# Mutating a nanobody against a Bradyrhizobium DNA ligase

The target was an ATP-dependent DNA ligase from Bradyrhizobium, possibly a single domain of it.

Target sequence: MEAWLKVKSVQREKFPMVGFIKDPTGVAALYLGKQEGKELRYMGKVGTGWSRTTSRKIRDALDTVVSPKQKLTKPIKKPKATWVEPKFYADVEYRDITSEGLLRASSFKGLSKGTRRS

Starting nanobody, numbered sequentially along the chain: QVQLVESGGGLVQAGGSLRLSCAASRSILSLLVIGWYRQAPGKQRELVADIYITGLLKYADSVKGRFTIARDNAKNTAYLQMNSLKPEDTAVYYCNALEMPRLSEDLWGQGTQVTVSS

Structure prediction before any mutation:
């Protein structure tokens, strides 16, 4: 069936949050990591999937775990970032991972403290 | 669906004290934040106090030093201790929470009336 419709798979995974971008109403984006052995690797950011009210409450929670240094094993250049201890996880829906190892077409679906919820 | 049930409201003379309770139908550890809003007749609903899963406490300026929010994780209950009550504190008090991981919808209790007479 050469004419069959290709259905894109959507992946769902929890990633530790390593930072965020401040916004007057909360957060503009969340920076995500992934623990791979001893390395906490950068996985990209998510900039959508929350309401304005939820954004403020996410911001208030993250402000309690602000870190003066990135917890990523290999630091990245993000001058607008506020870095955090990776104590909160983002549930993220995404299409795939780029050749550079970054999430593509990601959307925030929830926040947790390191549970196995998907 | 998580339910929040308030209790402890009533009539009290100015200078008196009340303790409000908000019992959650599921583990309070699943809540990013739980707290209290109030609404007096003809006024907009306002934040009174919040307690975050991280331990962060937030209070309205009008209640600082008089009200204390706390939680008992084993009983899945949040408490608002209201001391030195004033007629201006007269309002319906609503328990409010935001449940992880989704964070998509605020949870609200039914409200409990607090009336402070002079």
């Amino acid at each position: 069936m050469e004419a069959w419709l290709k259905v894109k798979s959507v992946q769902r995974e929890k990633f530790p949050m390593v930072g965020f971008i401040k916004d007057p109403t909360g957060v503009a984006a969340l920076y995500l990591g992934k623990q791979e052995g001893k390395e906490l690797r950068y996985m990209g950011k998510v900039g959508t999937g929350w309401s304005r009210t939820t954004s403020r409450k996410i911001r208030d929670a993250l402000d309690t775990v602000v870190s003066p240094k990135q917890k990523l094993t290999k630091p990245i250049k993000k001058p607008k970032a506020t870095w955090v201890e990776p104590k909160f996880y983002a549930d993220v829906e995404y299409r795939d991972i780029t050749s550079e190892g970054l999430l593509r077409a990601s959307s925030f679906k929830g926040l947790s403290k390191g549970t196995r919820r998907s | 669906q998580v339910q929040l049930v308030e209790s402890g409201g009533g009539l009290v003379q100015a200078g008196g004290s009340l303790r409000l309770s908000c019992a959650a139908s599921r583990s309070i550890l699943s809540l990013l934040v739980i707290g209290w809003y109030r609404q007096a007749p003809g006024k907009q609903r306002e934040l009174v106090a919040d307690i975050y899963i991280t331990g962060l406490l937030k209070y309205a300026d009008s209640v600082k030093g008089r009200f204390t929010i706390a939680r008992d994780n084993a009983k899945n209950t949040a408490y608002l201790q209201m001391n030195s009550l004033k007629p201006e504190d007269t309002a319906v008090y609503y328990c409010n929470a935001l449940e992880m991981p989704r964070l998509s919808e605020d949870l609200w209790g039914q409200g409990t009336q607090v009336t402070v007479s002079s």

All structures and binding effects described here were predicted by computation, and none was measured.

## T54I

The binder mutation T54I, in CDR2, ranked worse than the starting design and was dropped. The threonine had hydrogen-bonded to target T64 and packed against T64 and F88, whereas the variant had no reliable pose. Isoleucine keeps the branched shape but lacks a hydroxyl, suggesting that the hydrogen bond mattered.

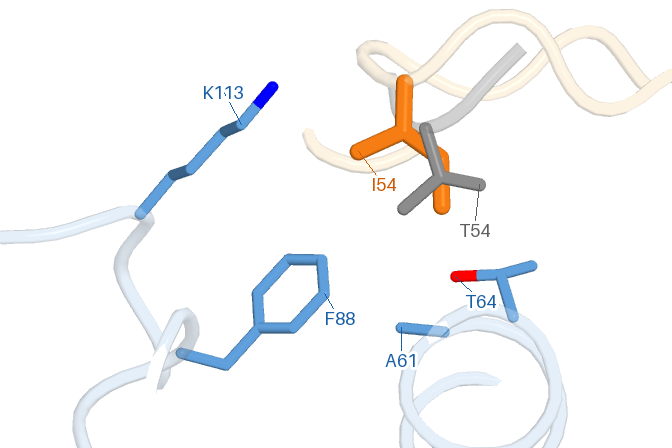
Binder T54I near target A61, T64, F88 and K113, with the old side chain gray, the new one orange and target residues blue. Throughout, dashed lines are the polar contacts of just the one model drawn; the description keeps to bonds found in a majority of the models.

## L103R

With L103R in CDR3, the ranking stayed about the same, so the starting design was kept. Leucine had rested on target T54, I58, F108 and L111, with a backbone hydrogen bond to T54. Arginine only grazed target K109, G110 and L111. New contacts elsewhere, including a salt bridge from binder R102 to target D91, may have offset the lost packing.

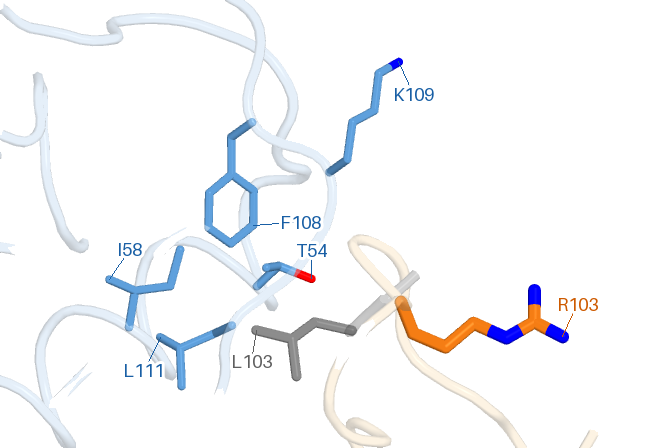
Binder L103R beside target T54, I58, F108, K109 and L111.

## Y52Q

The CDR2 mutation Y52Q ranked far lower than the start. Tyrosine had lain against K57, D60 and A61 on a target helix and hydrogen-bonded to D60. The variant could not be placed with confidence. Glutamine can form hydrogen bonds too, so the missing feature was probably the broad aromatic ring.

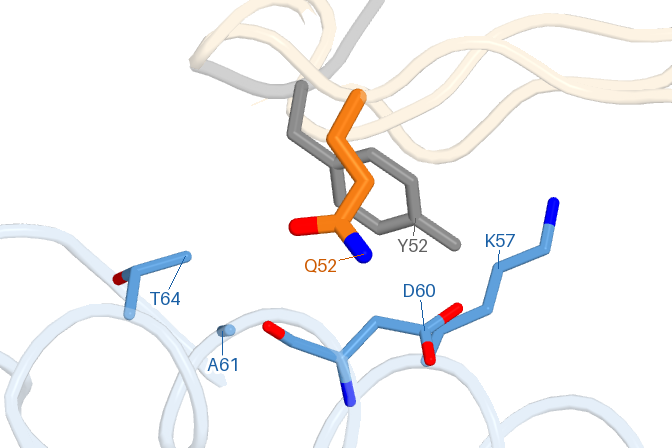
Binder Y52Q with target K57, D60, A61 and T64.

## M100L, P101E and L103P

Together, the CDR3 mutations M100L, P101E and L103P ranked better, and this variant became the best design so far. Methionine had packed only on target L111. In a shifted pose, L100 reached target F88, L111, S112 and K113, and its backbone hydrogen-bonded to K57. Binder E101 lay against target S112, replacing proline's backbone bond to L111, while P103 kept none of leucine's steady contacts.

Elsewhere, binder L32 gained target F88, and binder Y52 gained T64 but lost its packing on K57 and its bond to D60. Seating leucine against hydrophobic F88 and L111 plausibly helped, although no single mutation can be credited.

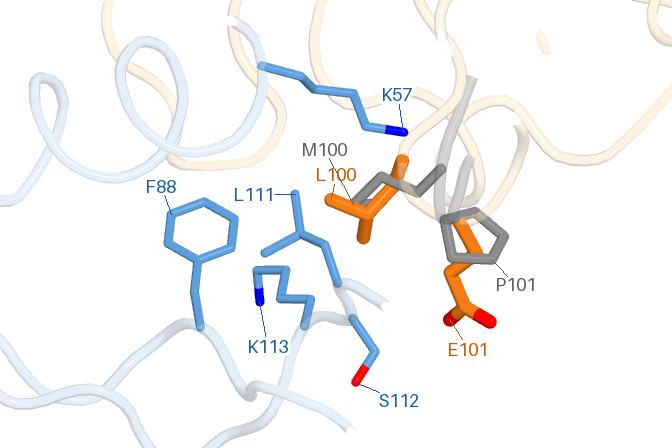
Binder M100L and P101E near target K57, F88 and L111 to K113, with the old binder laid onto the new pose.

## L98A, E101Y and R102G

Adding L98A, E101Y and R102G to the new CDR3 gave a variant that ranked far worse. Binder L98 had packed on target K57, E101 had touched S112, and the R102 backbone had bonded to K57. No dependable pose remained. Alanine may have been too short to cover the lysine's aliphatic stem, but the three effects could not be separated.

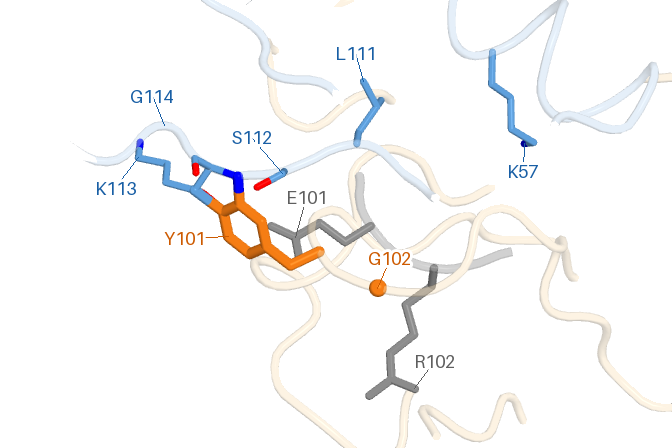
Binder E101Y and R102G with target K57 and L111 to G114.

## L100W and E101W

A variant carrying L100W and E101W ranked far below the best design so far. The leucine had fitted against target F88 and L111 to K113, with the glutamate alongside on S112. Adjacent tryptophans may have been too bulky for this part of CDR3, though the pose was too uncertain to show it.

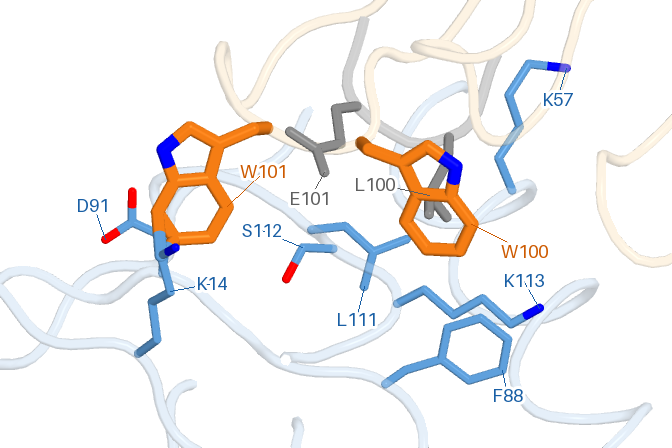
Binder L100W and E101W among target K14, K57, F88, D91 and L111 to K113.

## I53W

In CDR2, I53W ranked far worse and was set aside. Isoleucine had packed against target F88 and K113, and the variant had no convincing pose. Tryptophan generally suits both an aromatic ring and a lysine, so those contacts did not explain the result.

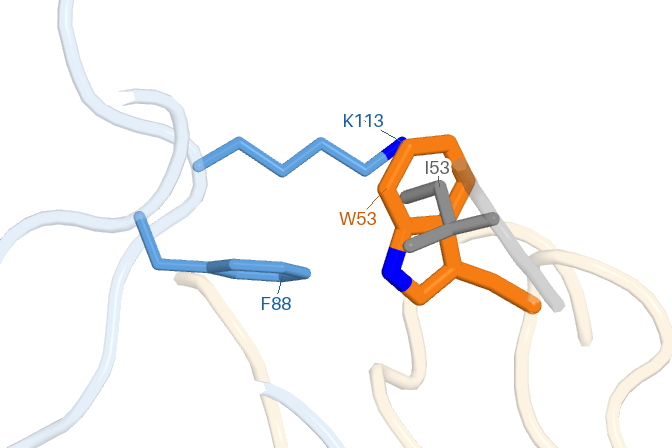
Binder I53W next to target F88 and K113.

## L56K

The L56K variant, also in CDR2, ranked far lower than the best design so far. Leucine had leaned on target T64, and with lysine the binder's placement became uncertain. The mutation put a flexible, charged side chain at a packing contact, but that modest contact hardly accounted for so large a drop.

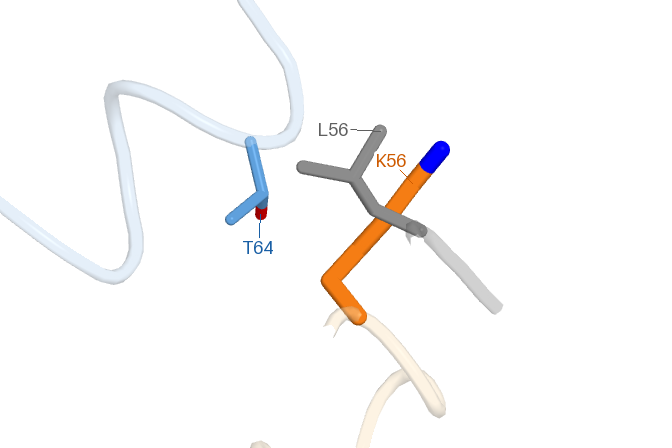
Binder L56K next to target T64.

## V33P, L57E and L100M

Combining V33P in CDR1, L57E in CDR2 and L100M in CDR3 ranked far worse. Neither binder V33 nor L57 had been in steady contact, while L100 had sat against target F88 and L111 to K113. No trustworthy pose emerged. Proline might have distorted the binder's backbone, or methionine might have fitted less well, but the cause was not isolated.

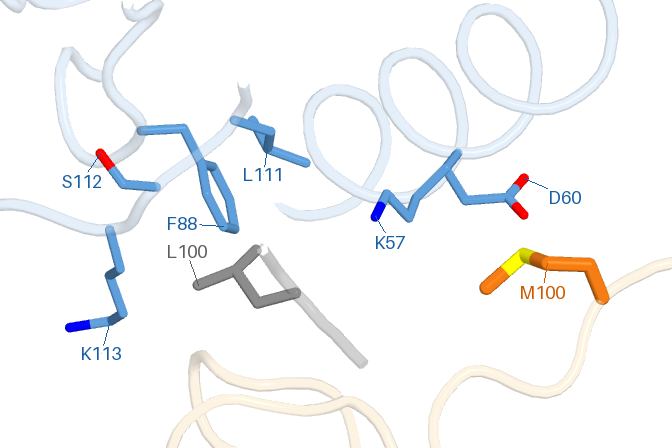
Binder L100M near target K57, D60, F88 and L111 to K113, with the variant laid onto the earlier design's pose.

## I53W and L56K

Made together, I53W and L56K ranked higher, and both were carried forward. Binder W53 packed on target F88 and K113 as isoleucine had, and K56 kept leucine's contact with T64. Hydrogen bonds appeared elsewhere, from the binder L29 backbone to target K113, and from binder E101 to target S112 and the K113 backbone. Binder L100 lost its contact with F88.

The indole may have offered F88 and K113 a broader surface. Yet each mutation alone had ranked far worse, and the contacts did not explain why they needed each other. Single mutations can be a poor guide to their combination.

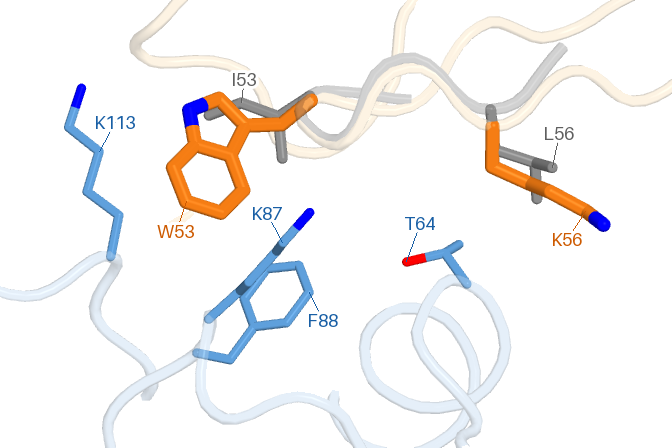
Binder I53W and L56K with target T64, K87, F88 and K113.

## L29S and L100Q

The pair L29S, in CDR1, and L100Q ranked far lower than the best design so far. Binder L29 had bonded to target K113 through its backbone, while the L100 side chain had packed along L111 to K113. The new pose was unreliable. Both mutations swapped hydrophobic leucine for a polar residue, which may have cost packing at the interface or within the binder.

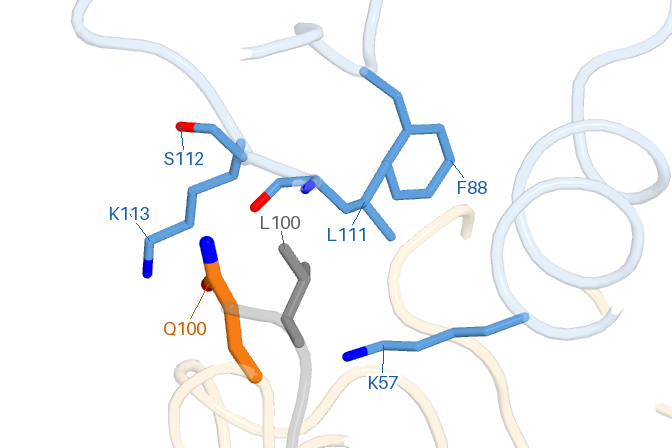
Binder L100Q near target K57, F88 and L111 to K113, with the variant laid onto the earlier design's pose.

## R102G

On its own, R102G in CDR3 ranked far better and gave the new best design so far. Arginine had contacted target K57 only through a backbone hydrogen bond, which glycine preserved. Binder L100 regained target F88, and binder S104 gained packing on target T53 and a hydrogen bond to target T54.

Glycine's flexibility may have let the loop settle against the helix, and shedding a positive charge near K57 may also have helped. The same mutation had been part of a far lower-ranked variant with L98A and E101Y, so its benefit appeared to depend on the surrounding sequence.

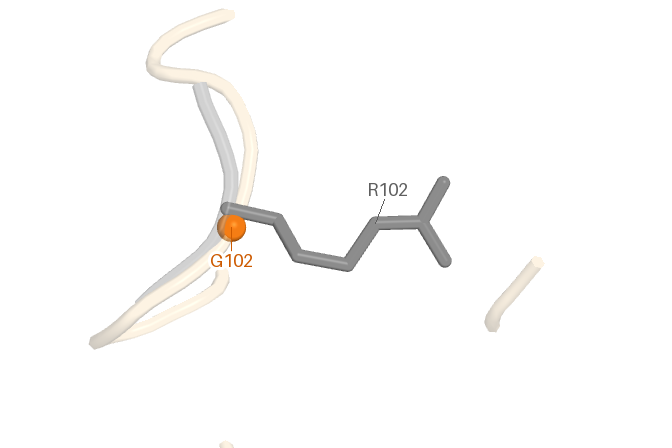
Binder R102G, with no target residue close enough to be drawn.

## G102W

Replacing that glycine through G102W ranked far worse. Glycine's backbone had bonded to target K57, and the variant found no clear pose. Since neutral tryptophan and charged arginine both fell far behind glycine here, size or backbone freedom probably mattered more than charge.

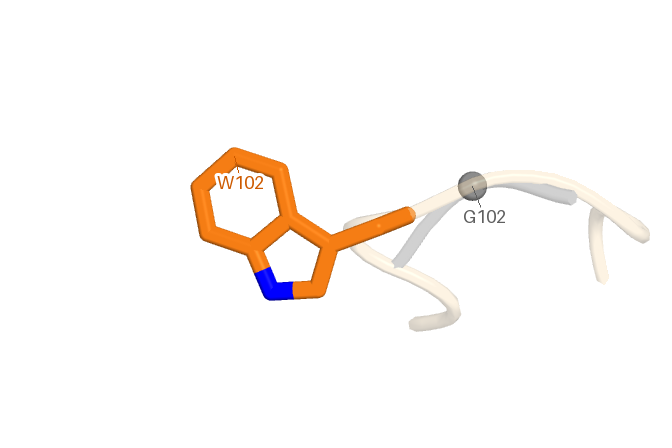
Binder G102W laid onto the earlier design's pose, with no target residue near enough to be drawn.

## E101P and G102R

Restoring two starting residues with E101P and G102R ranked far lower. Binder E101 had hydrogen-bonded to target S112 and the K113 backbone, and G102 to K57. The variant's placement was doubtful. Proline cannot supply glutamate's side-chain bonds, though the return of arginine alone could have accounted for the fall.

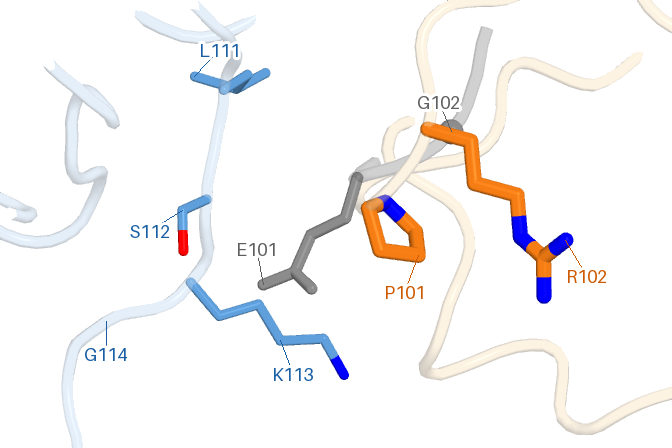
Binder E101P and G102R near target L111 to G114, with the variant laid onto the earlier design's pose.

## S104Y

Further along CDR3, S104Y ranked far worse than the best design so far. Serine had nestled against target T53, T54 and K57, hydrogen-bonding to T54. With tyrosine there was no credible pose. Its hydroxyl sits at the far end of a large ring, which probably could not fit so close to the helix.

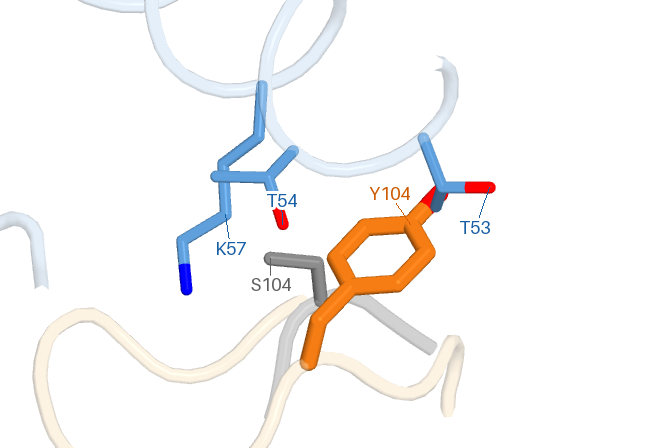
Binder S104Y near target T53, T54 and K57, with the variant laid onto the earlier design's pose.

## L29T, W53F and L100R

The variant with L29T, W53F and L100R, one in each CDR, ranked far lower. The pose shifted: binder T29 lost the backbone bond to target K113, F53 no longer held F88 and K113, and R100 merely brushed L111 and S112. Binder T54 also lost its bond to target T64. Arginine seemed a poor match for a hydrophobic patch flanked by lysines, but it was not tested alone.

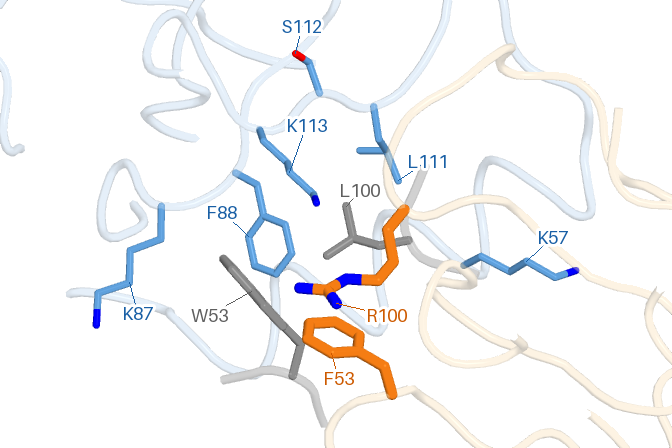
Binder L100R and W53F with target K57, K87, F88 and L111 to K113.

## S30E and E101L

Pairing S30E in CDR1 with E101L in CDR3 ranked far worse. Binder S30 had only skimmed target K113, whereas E101 had bonded to S112 and the K113 backbone. Leucine's side chain cannot make those bonds, which may have contributed, but the pose was uncertain and S30E could share the blame.

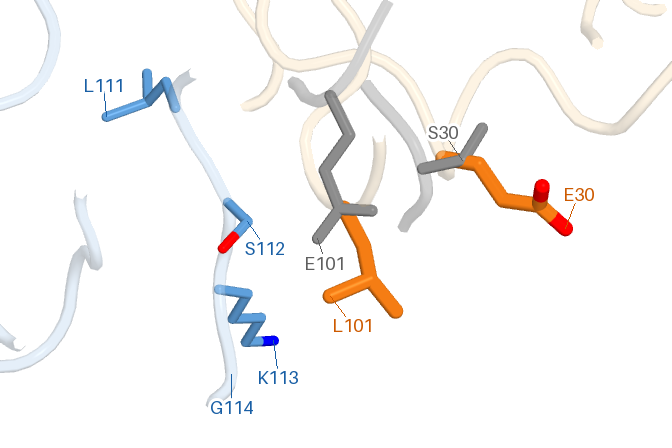
Binder E101L and S30E beside target L111 to G114.

## L29D and E101Y

With L29D and E101Y, the design ranked far lower. Tyrosine packed on target L111 to K113 without glutamate's hydrogen bonds, and binder D29 lost the backbone bond to K113. As the pose moved, binder L32 left target F88 and binder W53 left K113. New contacts from binder Y37 to target T53 and R56 apparently did not compensate.

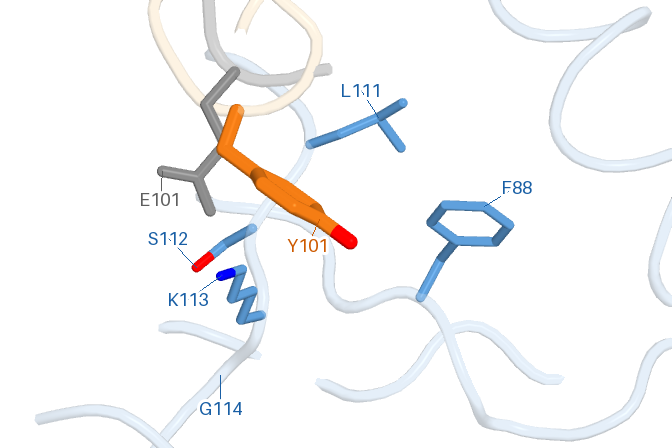
Binder E101Y with target F88 and L111 to G114.

## Y52F

The CDR2 mutation Y52F ranked about level with the best design so far and was not adopted. Phenylalanine packed on target D60 and T64 just as tyrosine had. The hydroxyl no longer bonded to D60 in this pose, so its removal seemed to cost little. Together with Y52Q, this pointed to the ring as the useful feature.

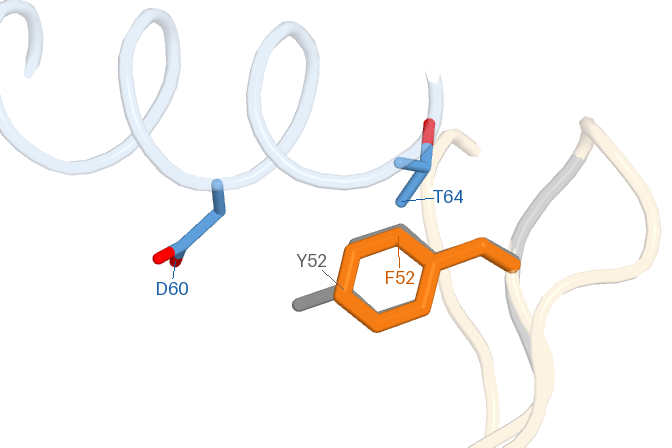
Binder Y52F against target D60 and T64.

## The design with I53W, L56K, M100L, P101E, R102G and L103P

The best design overall carried these six mutations. It ranked far better than the start, and its interface was predicted with confidence.

Final sequence: QVQLVESGGGLVQAGGSLRLSCAASRSILSLLVIGWYRQAPGKQRELVADIYWTGKLKYADSVKGRFTIARDNAKNTAYLQMNSLKPEDTAVYYCNALELEGPSEDLWGQGTQVTVSS

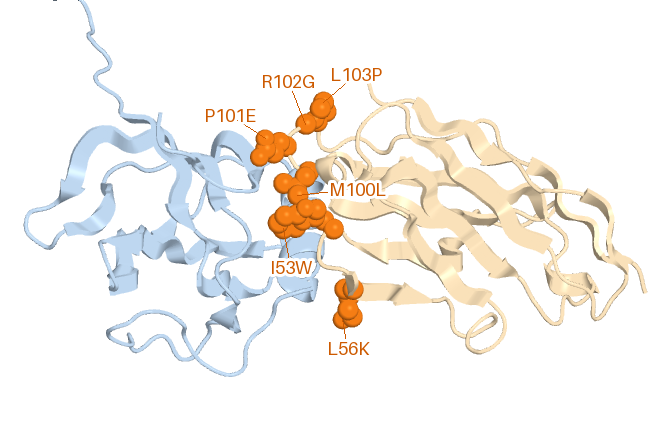
The whole final complex, with the target pale blue, the binder pale orange and side chains that differ from the start as orange spheres.

The predictions favored a binder that spanned the target's helical surface from T53 to T64 and the patch formed by F88 and L111 to K113. On that patch they preferred hydrophobic side chains, supplied by binder L32, W53 and L100, with W53 favored only alongside K56. Hydrogen bonds from binder E101 and the L29 backbone complemented this packing.

Along the helical surface, the predictions favored an aromatic ring at binder position 52 and small hydroxyl-bearing residues at 54 and 104. Target K57 was held by binder L98 and the CDR3 backbone, with glycine preferred at 102.

The single mutations to avoid were those that removed the ring at binder position 52 or the hydroxyl at 54, or added bulk at 102 or 104. Polar or oversized residues at 100 and replacements for E101 were also disfavored, although that evidence came only from variants with several mutations.